# A Helical Minibinder Against a Ricin B Lectin Domain

The binder covered a surface of strands and loops on a ricin B lectin domain-containing protein from Streptomycetaceae. This surface offered nonpolar side chains, exposed loop backbone and some charged groups.

Target sequence: MRTRKGSALLAATVTVGMAALGLSQTASAATTTGAPTVIDVTSMSQIPTMHSKPAGQAVATATYRVTMRSNHGGQCLDGDLNGIGNNGAKVQLWGCNGWDNQTWIWVPDAARGAGWYTILNAHGGQCLDGDLGRIGTNGDTVWLWSCNNWDNQAWGWNGSVLVNRNGGQCLDGDLGRIGTNGDTVWLWGCNGWDNQAWTLYQA

Starting binder, 73 residues: MLEEILEEFKEEAKSAKNEEELQRAYIQALSKLYGANYGGDGSGVNLNLTEEEIDEQIEKPAYYFEKYAKKFE

The two are predicted to dock like this:
Amino acid sequence: MRTRKGSALLAATVTVGMAALGLSQTASAATTTGAPTVIDVTSMSQIPTMHSKPAGQAVATATYRVTMRSNHGGQCLDGDLNGIGNNGAKVQLWGCNGWDNQTWIWVPDAARGAGWYTILNAHGGQCLDGDLGRIGTNGDTVWLWSCNNWDNQAWGWNGSVLVNRNGGQCLDGDLGRIGTNGDTVWLWGCNGWDNQAWTLYQA
Amino acid sequence: MLEEILEEFKEEAKSAKNEEELQRAYIQALSKLYGANYGGDGSGVNLNLTEEEIDEQIEKPAYYFEKYAKKFE
Repeated sequence: MRTRKGSALLAATVTVGMAALGLSQTASAATTTGAPTVIDVTSMSQIPTMHSKPAGQAVATATYRVTMRSNHGGQCLDGDLNGIGNNGAKVQLWGCNGWDNQTWIWVPDAARGAGWYTILNAHGGQCLDGDLGRIGTNGDTVWLWSCNNWDNQAWGWNGSVLVNRNGGQCLDGDLGRIGTNGDTVWLWGCNGWDNQAWTLYQA
Repeated sequence: MLEEILEEFKEEAKSAKNEEELQRAYIQALSKLYGANYGGDGSGVNLNLTEEEIDEQIEKPAYYFEKYAKKFE
């Protein structure tokens, strides 16, 4: 999506994603090879890695420590502290507060290729996971689960949208509840709406 | 505990037969490191590491991940 050509102003969002838009990495139609429903690979390289020390460190691990904000209303993706530590812990939208249950560790998935990530919640180390029992239907559960490197824990990122590799659905904030703490996040058929679009901030 | 997580990862990474096995071992090591900070590794101990301290811990498996990933280039 493009704001007005010649728009001189950053409207209200301060993100590494804003810099990505300035680098013209938007709207790429390229589809990553080897994934049945992969959405276009875009500009993850514009988010500093969490292991990148300012002094040019010898270790070049590409993990990213981020906050994930819904483009519809700006709430943060949040692992529910009441459930964290157990399989099936709730994932939701919540007012951004800087806590580590709203911090997500994105780890490039070399085996699945460019644009694929495993995403861990920093509070407790569980993985973002699409419920295998309901894959393929709108409203499928997204939760935190023990990391197992299966396709339902692999996420394709195109600079805006997250796609679950198992079934090809998008991470989606429920429009019926957006704006309240505890809003539902689930898997839904990808539709290009802003409740399926996310902006990443360095955490 | 943190040393045990790293040593387990080093052994798994060294013996990984392909990128998938290496990737799985790496993800599980990171999961355990973050879990240990919260106490979710089954120990009942919450280390309460700061962001800087956990960043230092994750650099260790990252080094060995890079080292052993070269087997598959």

Helix 2 of the binder lay across the target's V107, T118 and C147, while helix 3 met its R65 and T61. Each design was compared with the parent sequence, meaning the best one found up to that point. All structures and outcomes reflect a prediction model's view of the interface, and none came from a laboratory.

## The face of helix 2

According to the model, replacing Q with R at position 23 and S with L at position 31 likely diminished binding greatly. In the parent, Q23 hydrogen-bonded to the backbone of target P108 and A110, and S31 to that of G125. The design could not be placed reliably, so crowding by the larger side chains remained only a possible cause.

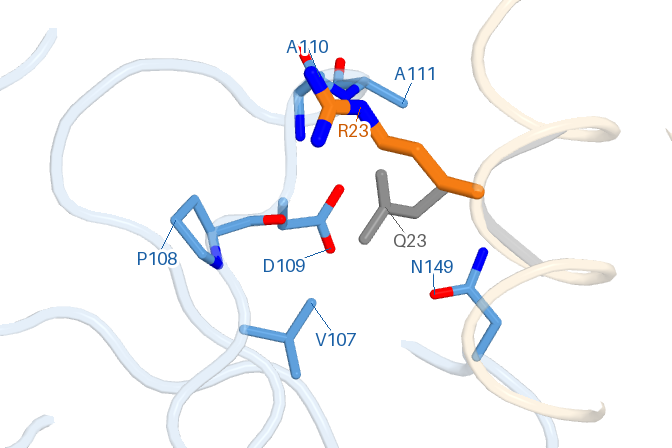
Q to R at position 23, laid onto the parent's pose near target P108 and A110, with the old side chain gray, the new one orange and target residues blue. The close-ups each come from a single predicted structure, whose polar contacts are dashed; the text goes by what most predictions agree on, which may be fewer bonds.

With Q to N at position 23 and I to V at position 58, predicted association was disfavored relative to the parent. Again no dependable pose emerged. The shorter amide may have struggled to reach the target backbone, whereas I58, in helix 3, had only grazed target T63.

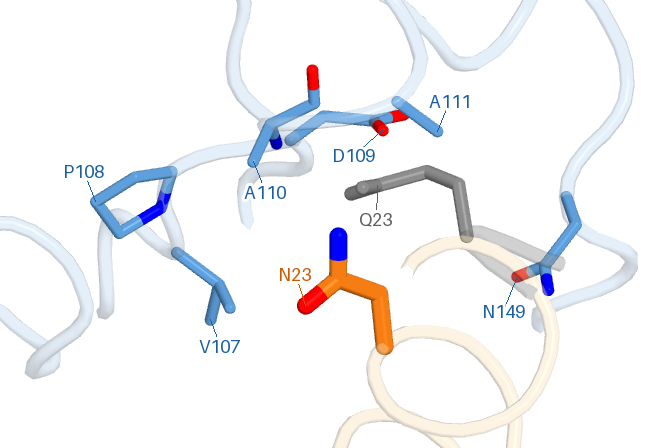
Q to N at position 23, near target P108, D109 and A110.

Predicted binding went down with I to V at position 27, Q to Y at 28, Y to V at 34 and Y to N at 38. Binder I27 had rested on target V107, T118 and C147, and Q28 had hydrogen-bonded to the C147 backbone. The tyrosines had covered the target around I105 and H123. With much of this helix face altered and the pose uncertain, no single replacement could be blamed.

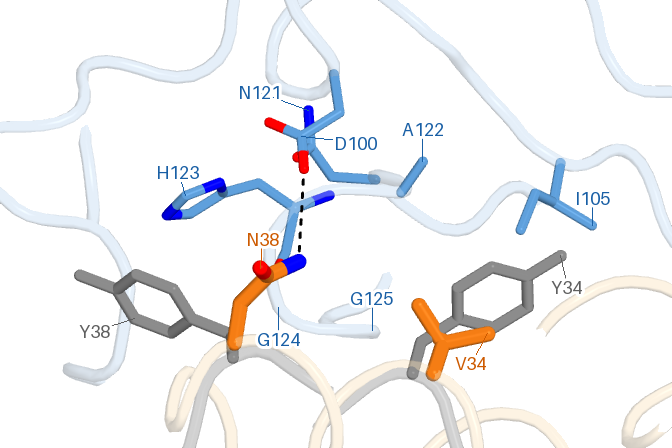
Y to V at position 34 and Y to N at 38, near target I105, A122 and H123.

## Helix 3 and the end of helix 2

The model indicated that E to W at position 51, in helix 3, likely enhanced binding. The glutamate had formed a salt bridge with target R65. Tryptophan kept contact with R65 and also packed against D100, T103 and A122, suggesting that a broad ring suited this patch better than an exposed charge pair. Binder Y38 left target I84 and G124 to hydrogen-bond with D100, and binder E66 gained a hydrogen bond to target T61. This design became the parent.

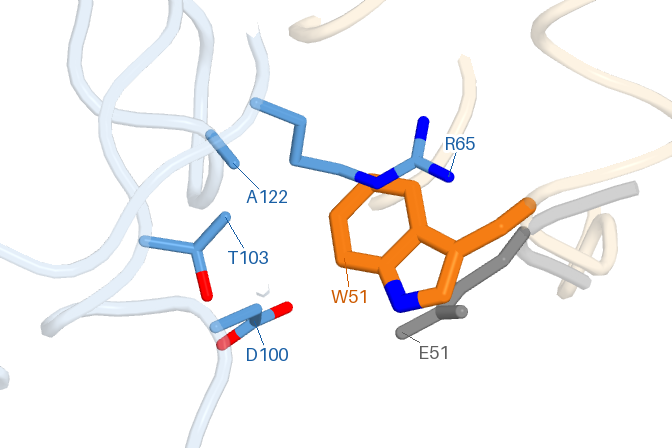
E to W at position 51, with target R65, D100, T103 and A122.

For the design carrying E to K at position 4 and Y to T at position 38, computed association was on par with the parent. Position 4, in helix 1, made no lasting contact. T38 gave up the bond to target D100 but found the H123 backbone, while binder G40 formed a backbone hydrogen bond with target G85. These exchanges may have balanced.

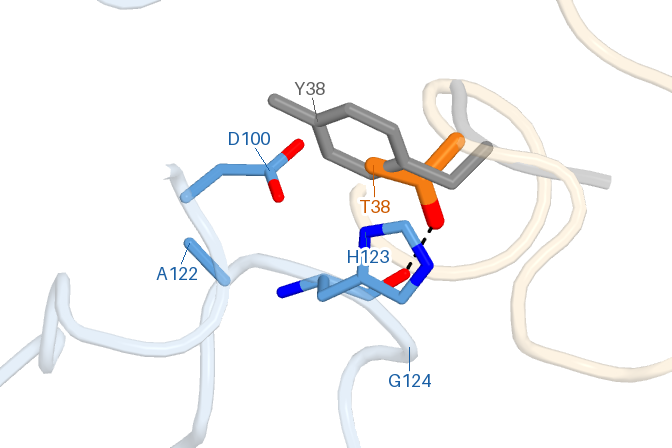
Y to T at position 38, with the parent laid onto the new pose, near target D100 and H123.

Modelled binding fell with D to S at position 55. In the parent, this helix 3 aspartate touched target M50 and supplied a salt bridge to R65. The short, neutral serine held neither contact, so loss of the charge pair was a reasonable explanation.

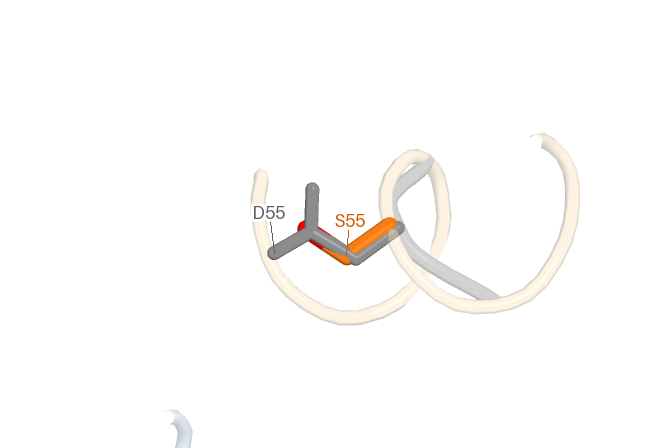
D to S at position 55, with the parent laid onto the new pose and no target residue near enough to draw.

Taken together, E to V at position 19, Y to P at 38, W to E at 51 and D to Q at 55 likely had no effect on predicted binding. The pose shifted, Q55 lost touch with the target, and P38 kept only target H123. However, E51 restored a salt bridge to R65, and V19, in helix 2, added target A110 to its contact with A111. These gains perhaps offset the losses, and the parent was retained.

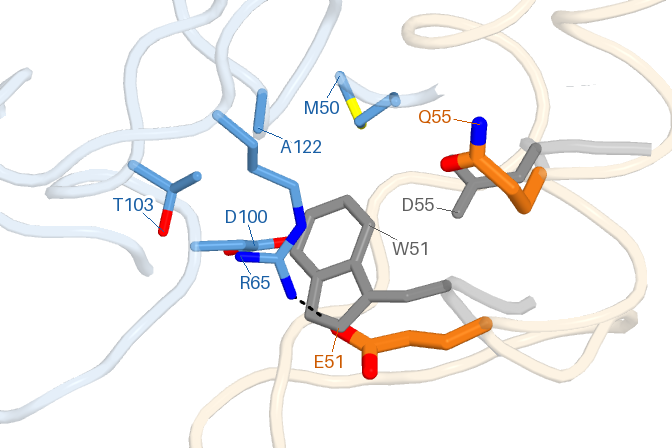
W to E at position 51 and D to Q at 55, near target M50, R65 and D100.

## Smaller contacts along the helices and loop

With E to D at position 20 and R to Y at position 24, both in helix 2, expected association matched the parent's. The backbone of E20 had hydrogen-bonded to target N149, which D20 only brushed. Y24 lay against target N148 and N149 as the arginine had, suggesting that this contact did not need a positive charge.

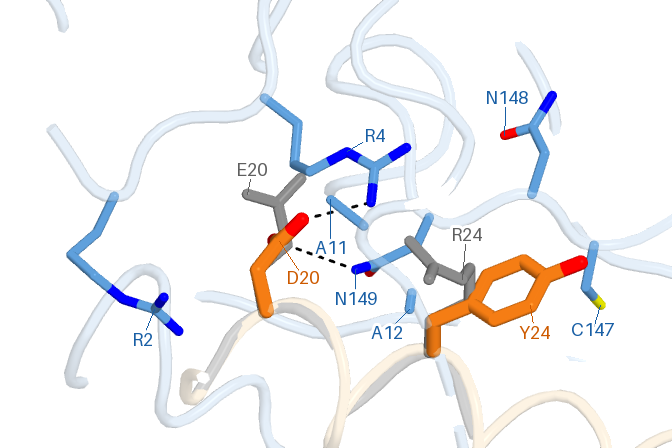
E to D at position 20 and R to Y at 24, with the parent laid onto the new pose, near target N148 and N149.

Predicted binding stayed put with G to L at position 40, in the loop after helix 2. Glycine had scarcely reached target G85, whereas leucine packed on H123 and G124. The added contact brought no evident benefit by itself.

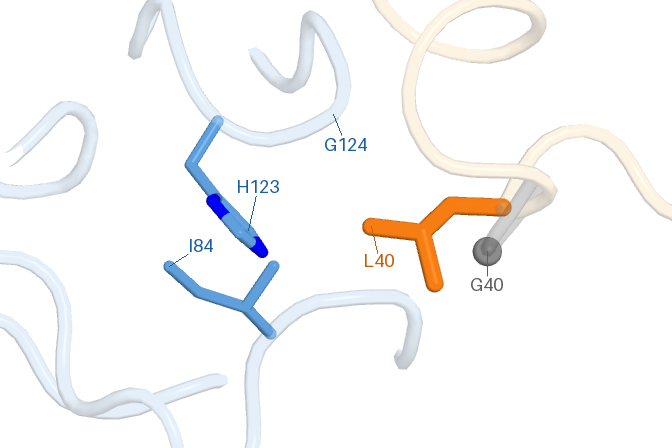
G to L at position 40, with target I84, H123 and G124.

By the model's account, I to V at position 58 alone likely left binding unchanged. A marginal contact with target M50 disappeared, as did those of binder E20 with target N149 and binder R24 with target N148. This tolerance pointed toward N23 as the earlier pair's problem, although the parent had since changed.

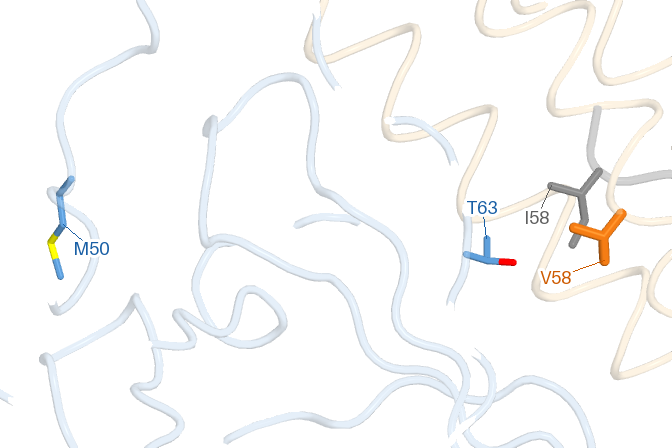
I to V at position 58, near target M50 and T63.

The design with S to A at position 31 was predicted to associate about as well as the parent. Alanine lost the hydrogen bond to the target's G125 backbone but still packed on C147. Small size may have mattered more here than the hydroxyl.

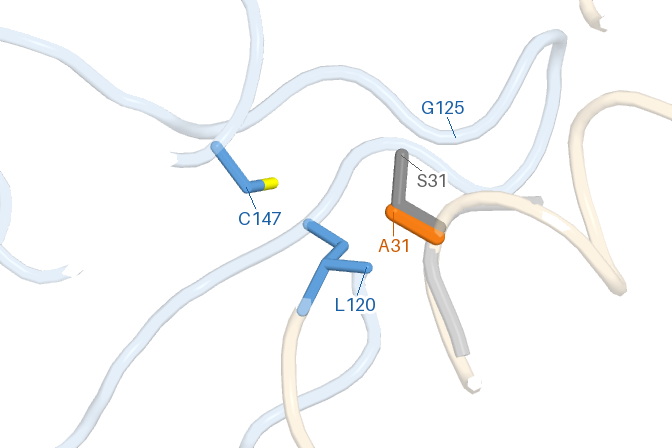
S to A at position 31, with target L120, G125 and C147.

Computed binding went up with E to V at position 19, S to A at 31, Y to T at 38 and G to L at 40. V19 covered target A110 and A111, a nonpolar match, and A31 stayed on C147. T38 traded the bond to target D100 for one to the G124 backbone, while L40 packed on I84, H123 and G124. Each replacement had already appeared in a design that merely tied, so small gains may have added up, or the smaller T38 may have let L40 settle. All were carried into the new parent.

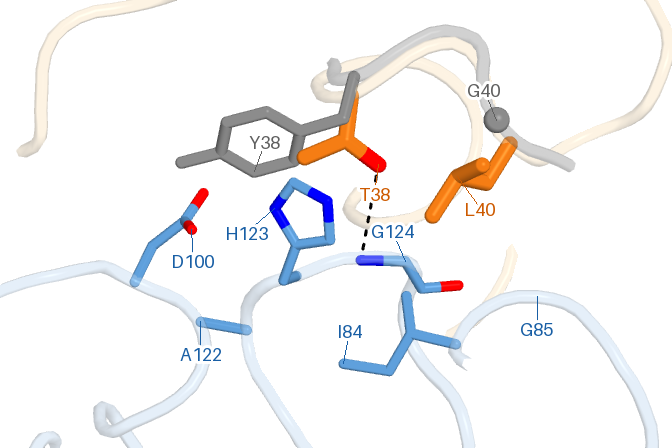
Y to T at position 38 and G to L at 40, near target I84, H123 and G124.

## Around the target's A110 loop and the periphery

In the model, I to V at position 58 with A to L at position 69 likely strengthened binding. Position 58 still only grazed target T63, but L69 reached from helix 3 to target A110, where alanine had made no steady contact. This nonpolar packing was the more plausible source of the gain, although L69 was never tested alone. Both replacements entered the parent.

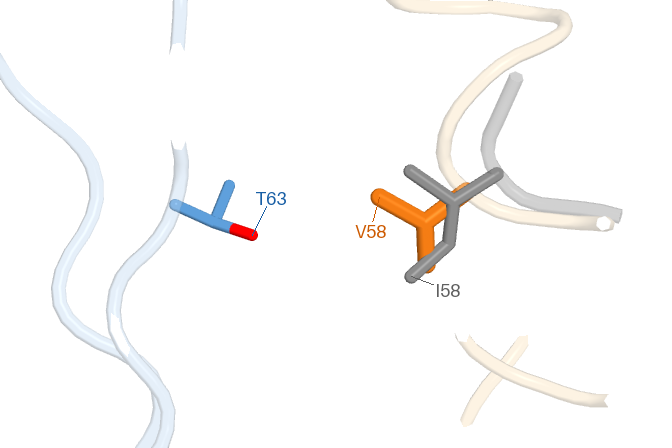
I to V at position 58, beside target T63.

With N to S at position 18, modelled association was level with the parent's. The pose moved, but neither residue at this loop position before helix 2 held on to the target.

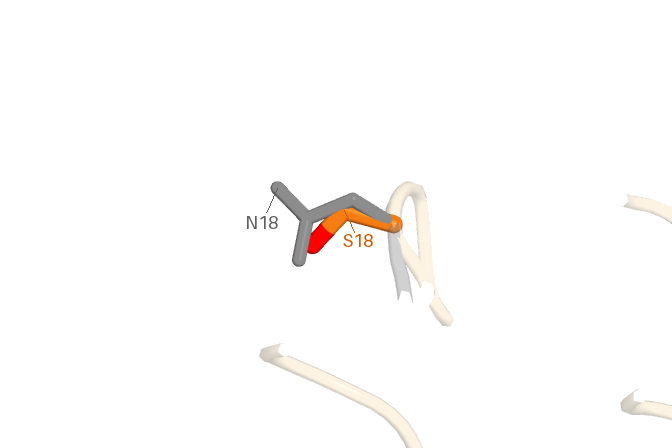
N to S at position 18, with no target residue near enough to draw.

Expected binding held steady with Q to H at position 23 and A to S at position 31. Histidine exchanged the backbone bonds to target P108 and A110 for a hydrogen bond to T118 and packing on V107. S31 regained the target's G125 backbone, while binder L69 lost target A110. Position 23 thus appeared to accept another polar side chain that found its own partner.

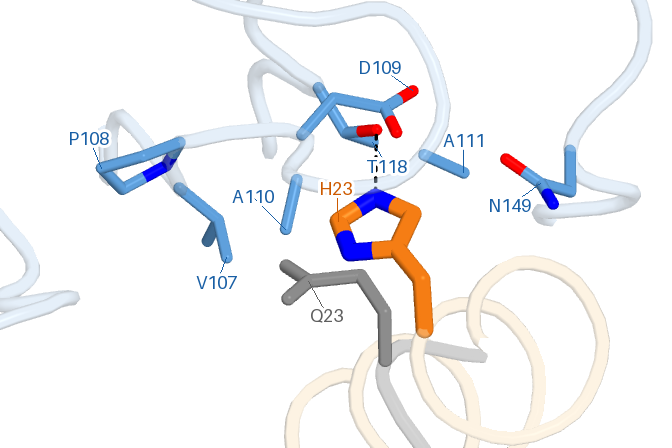
Q to H at position 23, with target V107, P108, A110 and T118.

The model suggested that Q to N at position 23, T to P at 38, W to E at 51 and L to K at 69 together likely weakened binding greatly. In a shifted pose, N23 hydrogen-bonded to target D109, N149 and the A110 backbone, but no longer to P108. P38 lost the bond to target G124, E51 kept only R65, K69 hardly reached A110, and binder L40 left H123. P38 and E51 had been tolerated before alongside other changes, so the fall may have reflected accumulated losses.

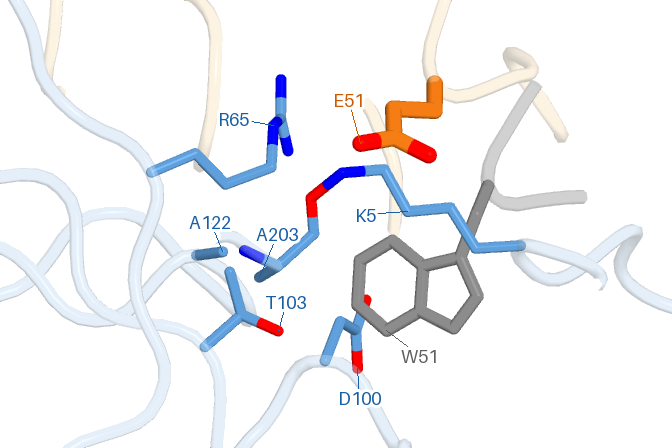
W to E at position 51, near target R65, D100, T103 and A122.

For Y to E at position 63, predicted association was comparable to the parent's. Neither side chain at this helix 3 position engaged the target steadily, which probably explained why the added charge mattered little.

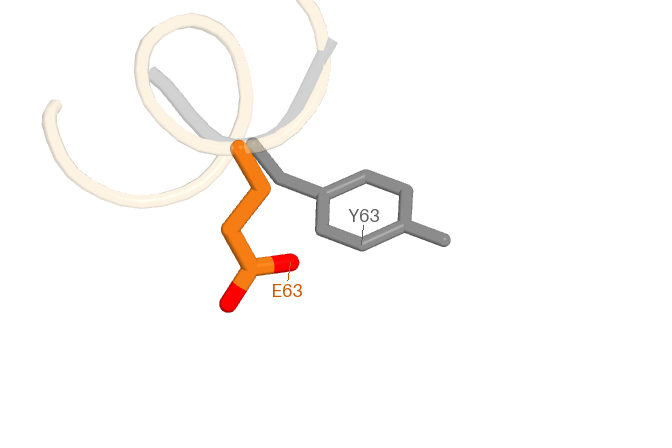
Y to E at position 63, with the parent laid onto the new pose and no target residue near enough to draw.

Computed binding stayed where it was with M to S at position 1 and Y to E at position 63. The pose shifted, but neither the binder's N-terminal residue nor position 63 had a lasting target contact before or after.

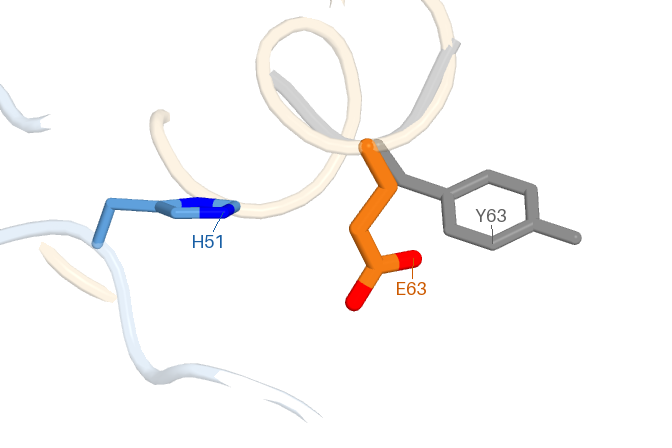
Y to E at position 63, with the parent laid onto the new pose, near target H51.

## The interface as a whole

The best design carried V19, A31, T38, L40, W51, V58 and L69. Its interface was modelled with confidence, and its predicted binding was far better than that of the starting binder.

Final sequence: MLEEILEEFKEEAKSAKNVEELQRAYIQALAKLYGANTGLDGSGVNLNLTWEEIDEQVEKPAYYFEKYLKKFE

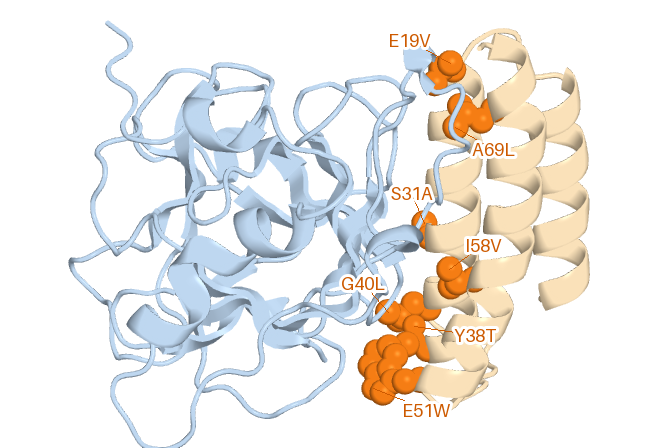
The final complex, with the target pale blue, the binder pale orange and side chains that differ from the start as orange spheres.

The predictions favored a binder that kept Y26, I27, L30 and Y34 of helix 2 over the target's V107, C147 and I105, with Q28 bonded to the C147 backbone, although these were not varied individually. Position 23 suited glutamine or histidine, and position 31 a small residue. On helix 3, the model preferred a large aromatic at 51 and an acidic partner for target R65, supplied by D55. In combination, it also favored nonpolar side chains at 19 and 69 against target A110, and threonine at 38 with leucine at 40 against the target's H123 loop.

The choices to avoid were those found in designs predicted to bind less well: arginine or asparagine at 23, leucine at 31, wholesale changes to the face of helix 2, and removal of the charge at 55 with no other acid to meet target R65.